The target is a Mu-like prophage FluMu N-terminal domain-containing protein from Hyphomicrobiales.

Target sequence: MKTVTILSDFSGYPNGKDERVFAKGDEPELSNEYADLLVSKGLAREVATPKSPAKAEPATPAQKDADA

Starting nanobody, numbered sequentially along the chain: QVQLVESGGGLVQAGGSLKVSCAASGRTFSINLMAWFRQAPGKEREFVSGISRGGRTKYADSVKGRFTISRDNTKNTVSLQMDSLKPEDTAVYYCAADDHPHLDMSIAAAYDYWGQGTQVTVSS

In silico complex, binder last:
């Protein structure tokens, strides 16, 4: 499950049979597959942005201390 | 990849009837939703009618009772029978399709595949 922000009003069928109405600004919790579909169609965006350590892995200057 | 080609458009008098068709080619076995949208000059594209692979249909209120969508899964075609045509039905009619059945058919954003359109003109 993941949470998304709905970007426009629309209706869908997350389970294939039951209609569910989504309103702009809603933050529903949806299955990963359905959330990804909505994002791919531009109807939603994920609430949490993945964070990568910005060059914190071996790219940190931890191993090049020789100095100058 | 799916290609969509519309046909059957033309000029018809108000009160008349016309049938437009859309043929899909390419990887058509995965197609679930098929729909018709239309756009008149100077107006936004609007939903007309849609049909799922299982036969679920939807119609815009402005065409309900006058237009009938049907689908031939063997030929991968969708047709729109348009009866009691009015001048305000004049537009370019676009066929649209998508693999995913889990969105409302009326949403243009739901469709990845689009045809080039066929002109329907209704004169008084």
């Amino acid at each position: 499950m993941k949470t998304v922000t709905i970007l426009s009003d629309f209706s869908g069928y997350p389970n294939g049979k039951d209609e569910r109405v989504f309103a702009k600004g809603d933050e529903p919790e949806l299955s990963n597959e359905y959330a990804d579909l909505l994002v791919s169609k531009g109807l939603a965006r994920e609430v949490a942005t993945p964070k990568s350590p910005a060059k914190a892995e071996p790219a940190t200057p931890a191993q090049k201390d020789a100095d100058a | 990849q799916v290609q969509l080609v519309e046909s059957g458009g033309g000029l018809v008098q108000a009160g008349g009837s016309l049938k437009v068709s859309c043929a899909a080619s390419g990887r058509t076995f995965s197609i679930n939703l098929m729909a018709w949208f239309r756009q008149a000059p100077g107006k936004e594209r609007e939903f007309v009618s849609g049909i799922s692979r299982g036969g679920r249909t939807k119609y815009a209120d402005s065409v309900k009772g006058r237009f009938t969508i049907s689908r031939d899964n063997t030929k991968n075609t969708v047709s729109l029978q348009m009866d009691s045509l009015k001048p305000e039905d004049t537009a370019v009619y676009y066929c649209a399709a998508d693999d995913h059945p889990h969105l409302d058919m009326s949403i243009a954003a739901a469709y990845d595949y689009w045809g080039q359109g066929t002109q329907v003109t209704v004169s008084s």

All structures and binding changes here are computational predictions, not experimental observations.

## Round 1

The replacements L103R and A110Q, in the nanobody's CDR3 loop, scored below the starting design, which remained the template. Neither design could be placed reliably on the target, so no contacts explain the drop.

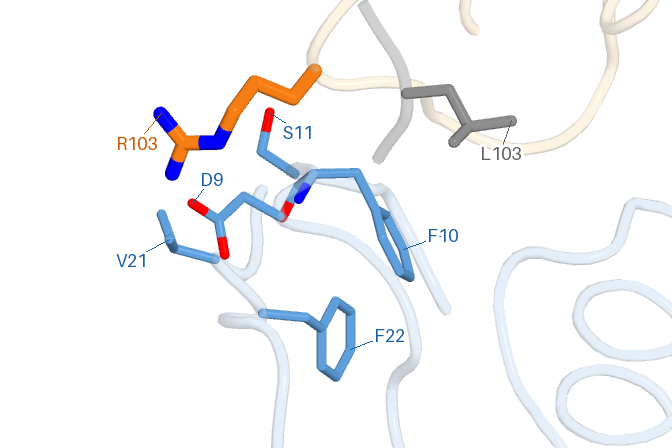
L103R near target Phe10 and Ser11, with the old binder laid onto the new pose (old side chain gray, new one orange, target residues blue). Throughout, dashed lines are the polar contacts of just the one model drawn; only those that persist from model to model count as bonds in the text.

## Round 2

With D98T and D104N, the design scored about level with the template, and neither replacement was kept. Removing two negative charges from CDR3 left the binding position unresolved.

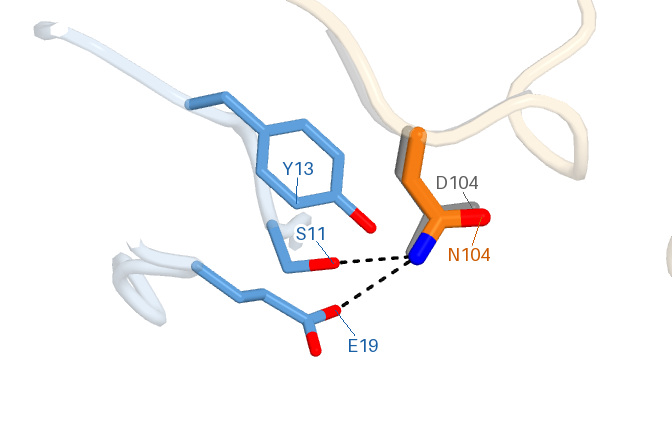
D104N with target Ser11, Tyr13 and Glu19.

## Round 3

P101N and H102F scored above the template and were carried forward. The nanobody now had a well-defined pose. Its Phe102 lay against target Gly16 and helix residues Tyr34 and Leu37, while its backbone hydrogen-bonded to Tyr34 and to the backbone of Tyr13. A nonpolar ring plausibly suits this surface better than histidine. Binder Asn101 made no lasting contact, though removing proline may have freed the loop to fit.

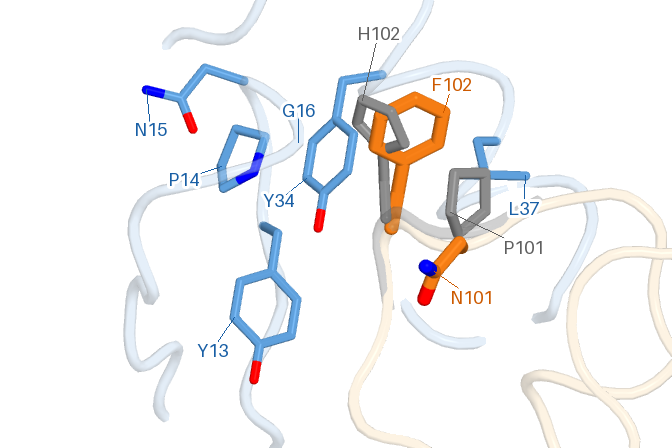
H102F and P101N with target Tyr13, Gly16, Tyr34 and Leu37.

## Round 4

Together, F102I, L103M and D104Q scored far below the template. The pose became uncertain. Besides Phe102's contacts, the template had binder Leu103 against target Phe10 and Leu43, and binder Asp104 bonded backbone to backbone with target Ser11. Changing three adjacent interface residues may have disturbed this stretch, but no single cause can be identified.

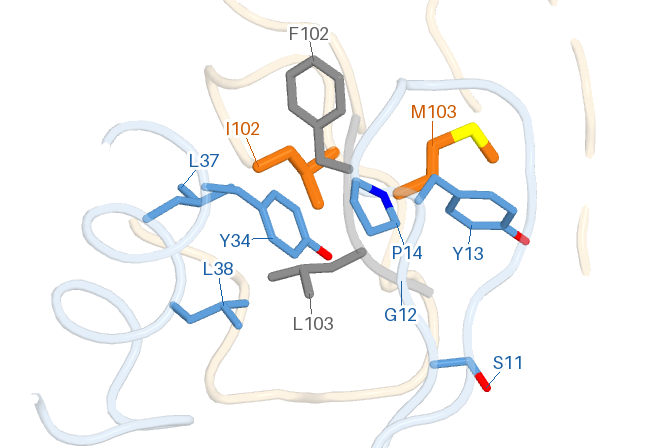
F102I and L103M laid onto the earlier pose, with target Tyr13, Tyr34 and Leu37.

## Round 5

The combination of I107V, Y111F and D112L fell far below the template. No dependable pose remained. Previously, binder Ile107 had rested on target Phe10, Tyr111 had grazed target Lys41, and Asp112 had formed a salt bridge with that lysine. Leucine cannot pair with a charge, which may explain part of the loss.

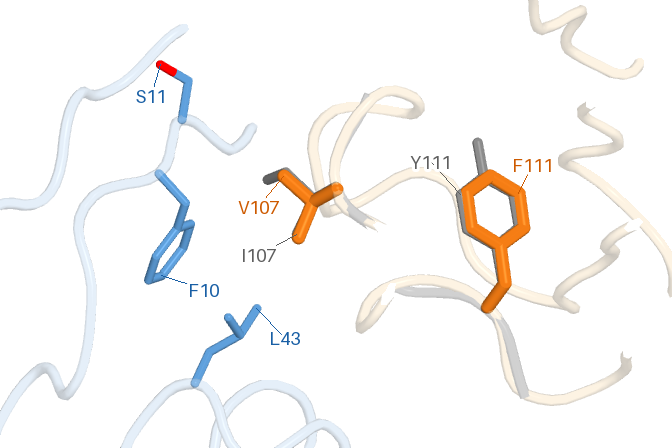
I107V and Y111F laid onto the earlier pose, with target Phe10 and Leu43.

## Round 6

D98S with I107A scored far below the template. The nanobody's placement became unclear. Binder Asp98 had supplied another salt bridge to target Lys41, which neutral serine cannot form, and alanine offers target Phe10 much less surface than isoleucine. Either loss could have mattered.

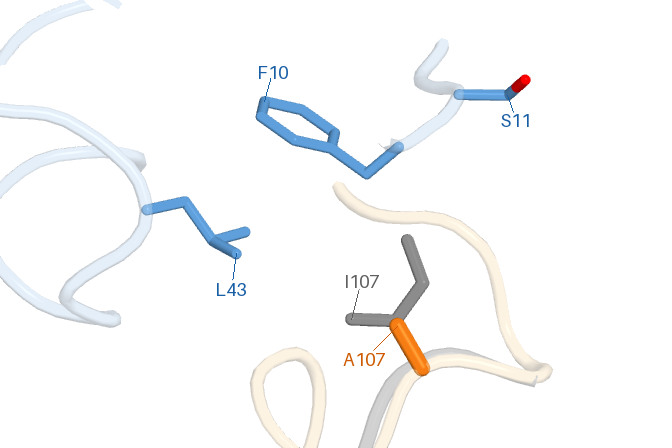
I107A laid onto the earlier pose, with target Phe10 and Leu43.

## Round 7

H100S, F102L and A109E scored far above the template and replaced it. Binder Leu102 kept both backbone hydrogen bonds and the contacts with target Tyr34 and Leu37, losing only Gly16. Ser100 brushed target Leu37, where histidine had sat more fully, and Glu109 met target Leu43 as alanine had. Smaller side chains at 100 and 102 may fit the helix more easily, but the contacts do not account for so large a gain.

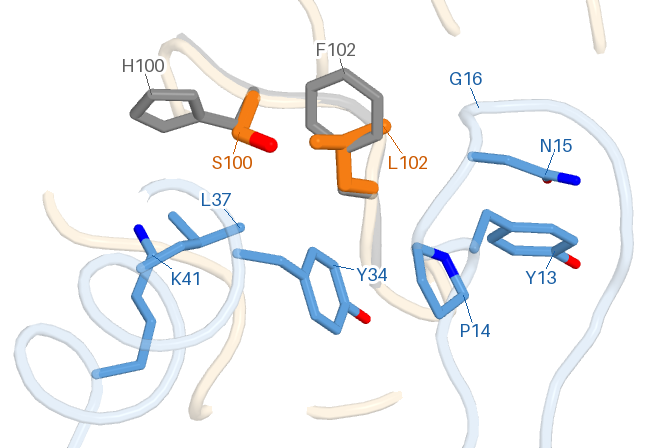
F102L and H100S with target Tyr13, Tyr34 and Leu37.

## Round 8

Adding A110V and Y111M put the score far below the template's. Binder Val110 retained alanine's backbone hydrogen bond to target Lys41, but Met111 lost tyrosine's light touch on it. Elsewhere, binder Glu109 left target Leu43, and Leu103 gained contacts with target Leu37 and Leu38. Valine's bulk or the missing aromatic ring may have reshaped the loop unfavorably.

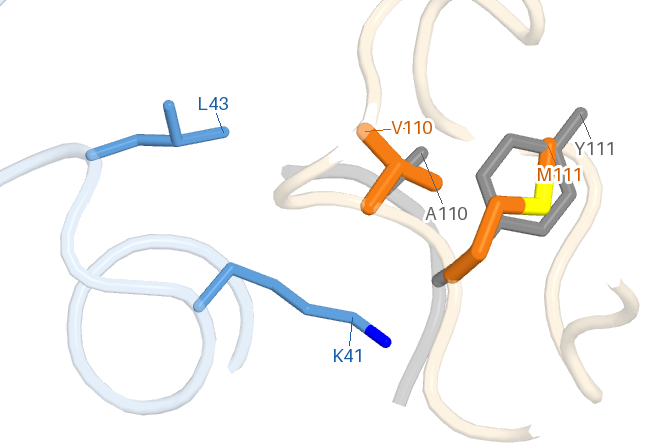
A110V and Y111M with target Lys41 and Leu43.

## Round 9

A variant carrying I107Q, A110V and D112T scored far below the template. The pose moved, and binder Leu103 again reached target Leu37 and Leu38. Gln107 stayed on target Phe10 and added a hydrogen bond to the backbone of Asp9, while Val110 kept its backbone bond to target Lys41. Thr112 offered that lysine only a hydrogen bond in place of a salt bridge. The new polar contacts apparently did not offset the lost charge pair or the shift.

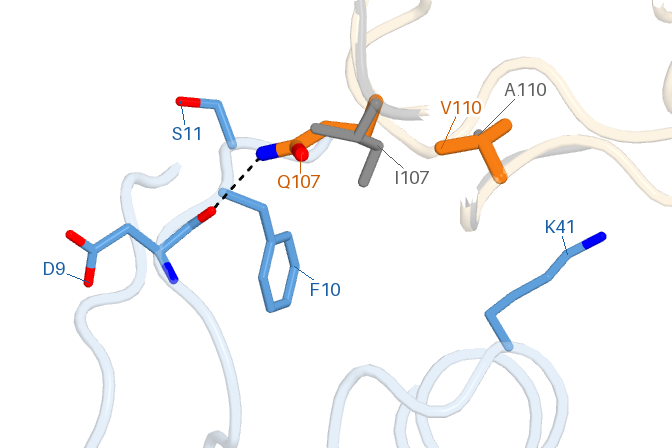
I107Q and A110V with target Asp9, Phe10 and Lys41, the old binder laid onto the new pose.

## Round 10

For I107A and E109L, the score was far below the template's. Binder Ala107 only skimmed target Phe10, while Leu109 touched target Leu43 as glutamate had. Poorer coverage of the aromatic ring is a likely cause, although losing glutamate's charge could also have contributed.

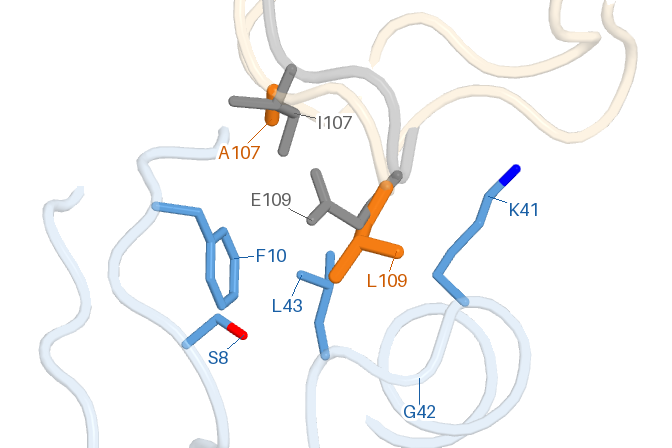
E109L and I107A with target Phe10, Lys41 and Leu43.

## Round 11

L102P and A110P scored far below the template. The complex lost its defined arrangement. Both binder positions had made backbone hydrogen bonds, Leu102 to target Tyr13 and Tyr34, and Ala110 to target Lys41. Proline lacks an amide hydrogen and restricts the backbone, so it probably suits such sites poorly.

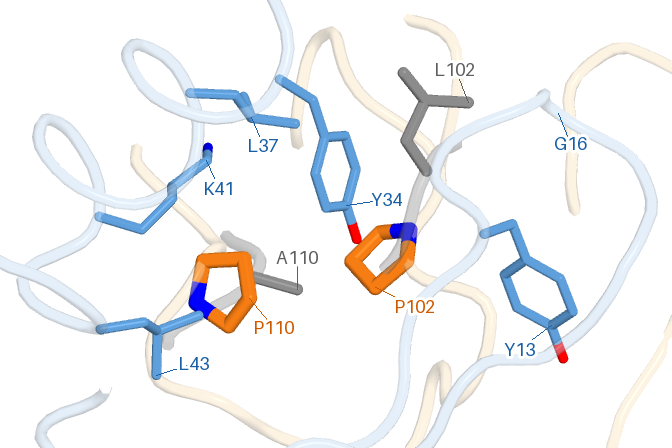
L102P and A110P laid onto the earlier pose, with target Tyr13, Tyr34 and Lys41.

## Round 12

Pairing D104W with A110V left the design far below the template. No trustworthy pose emerged. Binder Asp104 had sat against target Ser11, close to the like-charged Glu19. Tryptophan removes that repulsion but may be too bulky. Val110 had also appeared in two earlier low-scoring variants, so the responsibility is unclear.

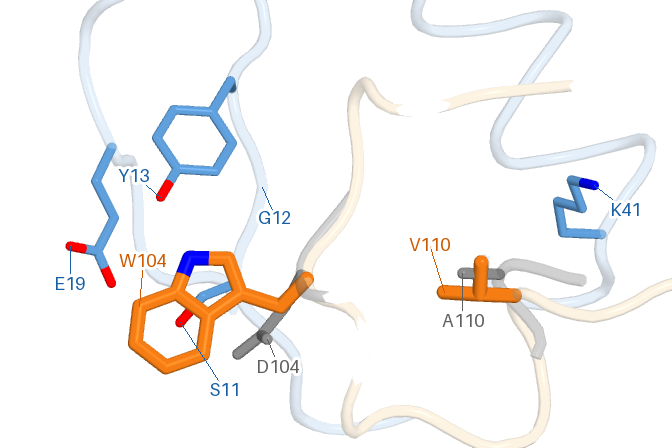
D104W and A110V with target Ser11, Glu19 and Lys41.

## Round 13

L103I and I107V scored above the template, and both were adopted. Binder Leu103 had touched target Phe10, Lys41 and Leu43, whereas Ile103 kept Leu43 and met helix residues Leu37 and Leu38. Val107 retained Phe10 and added Leu43. The two branched side chains seem to share this hydrophobic patch well. Reaching the helix cannot be the whole explanation, since Leu103 did so in rounds 8 and 9.

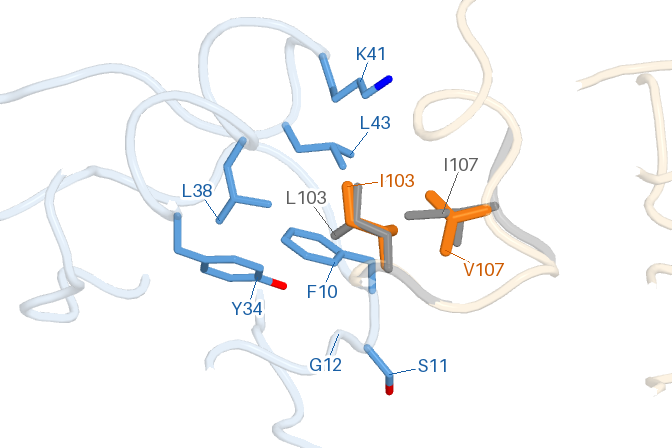
L103I and I107V with target Phe10, Leu38 and Leu43, the old binder laid onto the new pose.

## Round 14

With N101Q and D112W, the score dropped below the template's. Binder Gln101 grazed target Tyr13 just as asparagine had. Trp112 gave up aspartate's salt bridge to target Lys41 for glancing contact with Ser40 and Lys41, making the lost charge pair the likelier cause.

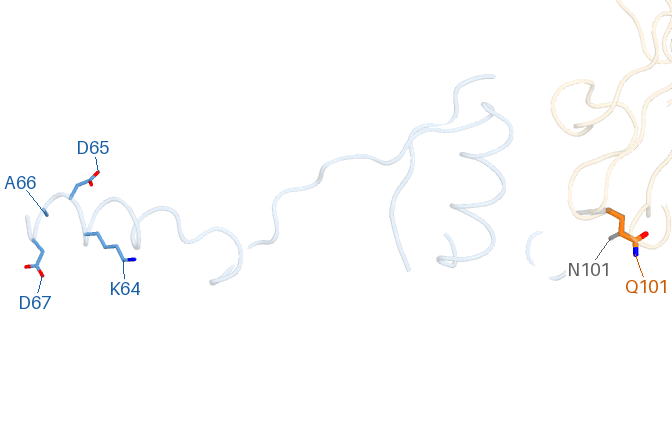
N101Q with target Lys64, Asp65, Ala66 and Asp67.

## Round 15

L102S and D104Q scored far below the template. The nanobody no longer settled in one clear position. Serine at 102 is small and polar, and probably cannot cover target Tyr34 and Leu37 as leucine did. Glutamine may also have disturbed position 104's backbone pairing with target Ser11.

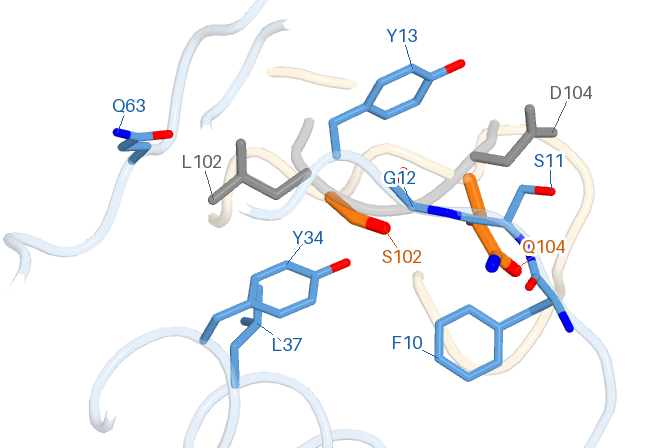
L102S and D104Q laid onto the earlier pose, with target Ser11, Tyr34 and Leu37.

## Round 16

N101S with D104L came in below the template. Binder Ser101 still brushed target Tyr13. Leu104 preserved the contact and backbone bond with target Ser11, added contact with Tyr13 and removed the negative charge near Glu19. These changes look harmless or helpful, so the contacts leave the decline unexplained.

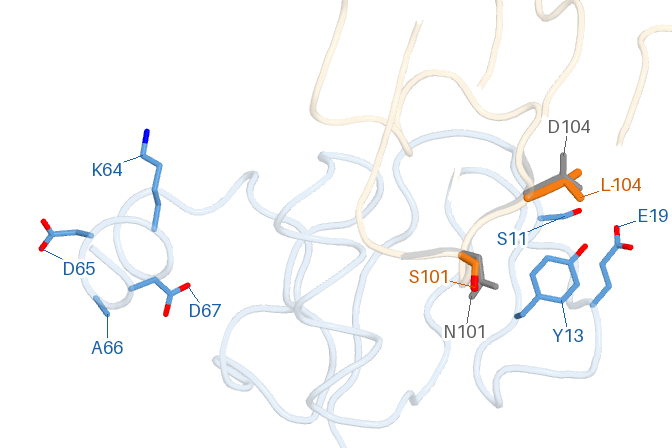
D104L and N101S with target Ser11, Tyr13 and Glu19.

## What the predictions favor

The round 13 design was the best overall and scored far above the start, with a confidently predicted interface. It carried H100S, P101N, H102L, L103I, I107V and A109E.

Final nanobody: QVQLVESGGGLVQAGGSLKVSCAASGRTFSINLMAWFRQAPGKEREFVSGISRGGRTKYADSVKGRFTISRDNTKNTVSLQMDSLKPEDTAVYYCAADDSNLIDMSVAEAYDYWGQGTQVTVSS

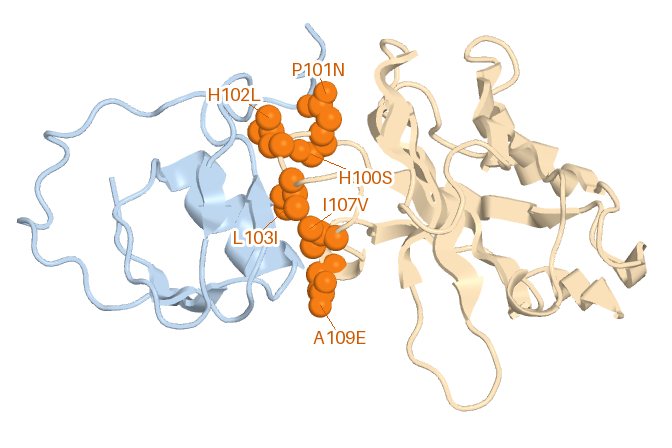
The final complex, with the target pale blue, the binder pale orange and side chains that differ from the start shown as orange spheres.

CDR3 carried the modelled interface. Because replacements were always made together, the preferences for individual positions are inferences.

The predictions favor nonpolar side chains over the target's hydrophobic patch: leucine at binder position 102 against Tyr34 and Leu37, isoleucine at 103 against Leu37, Leu38 and Leu43, and valine at 107 against Phe10 and Leu43. Binder Ser100 and Glu109 flank these, touching target Leu37 and Leu43 respectively.

They also favor aspartates at binder positions 98 and 112, both paired with target Lys41, and a backbone able to hydrogen-bond from 102 to target Tyr13 and Tyr34, from 104 to Ser11, and from 110 to Lys41. Binder Asp104 is worth keeping despite the nearby target Glu19, since no variant replacing it scored above its template.

The replacements to avoid, on this evidence, are proline or serine at 102, alanine at 107, anything larger than alanine at 110, and neutral residues in place of the aspartates facing target Lys41.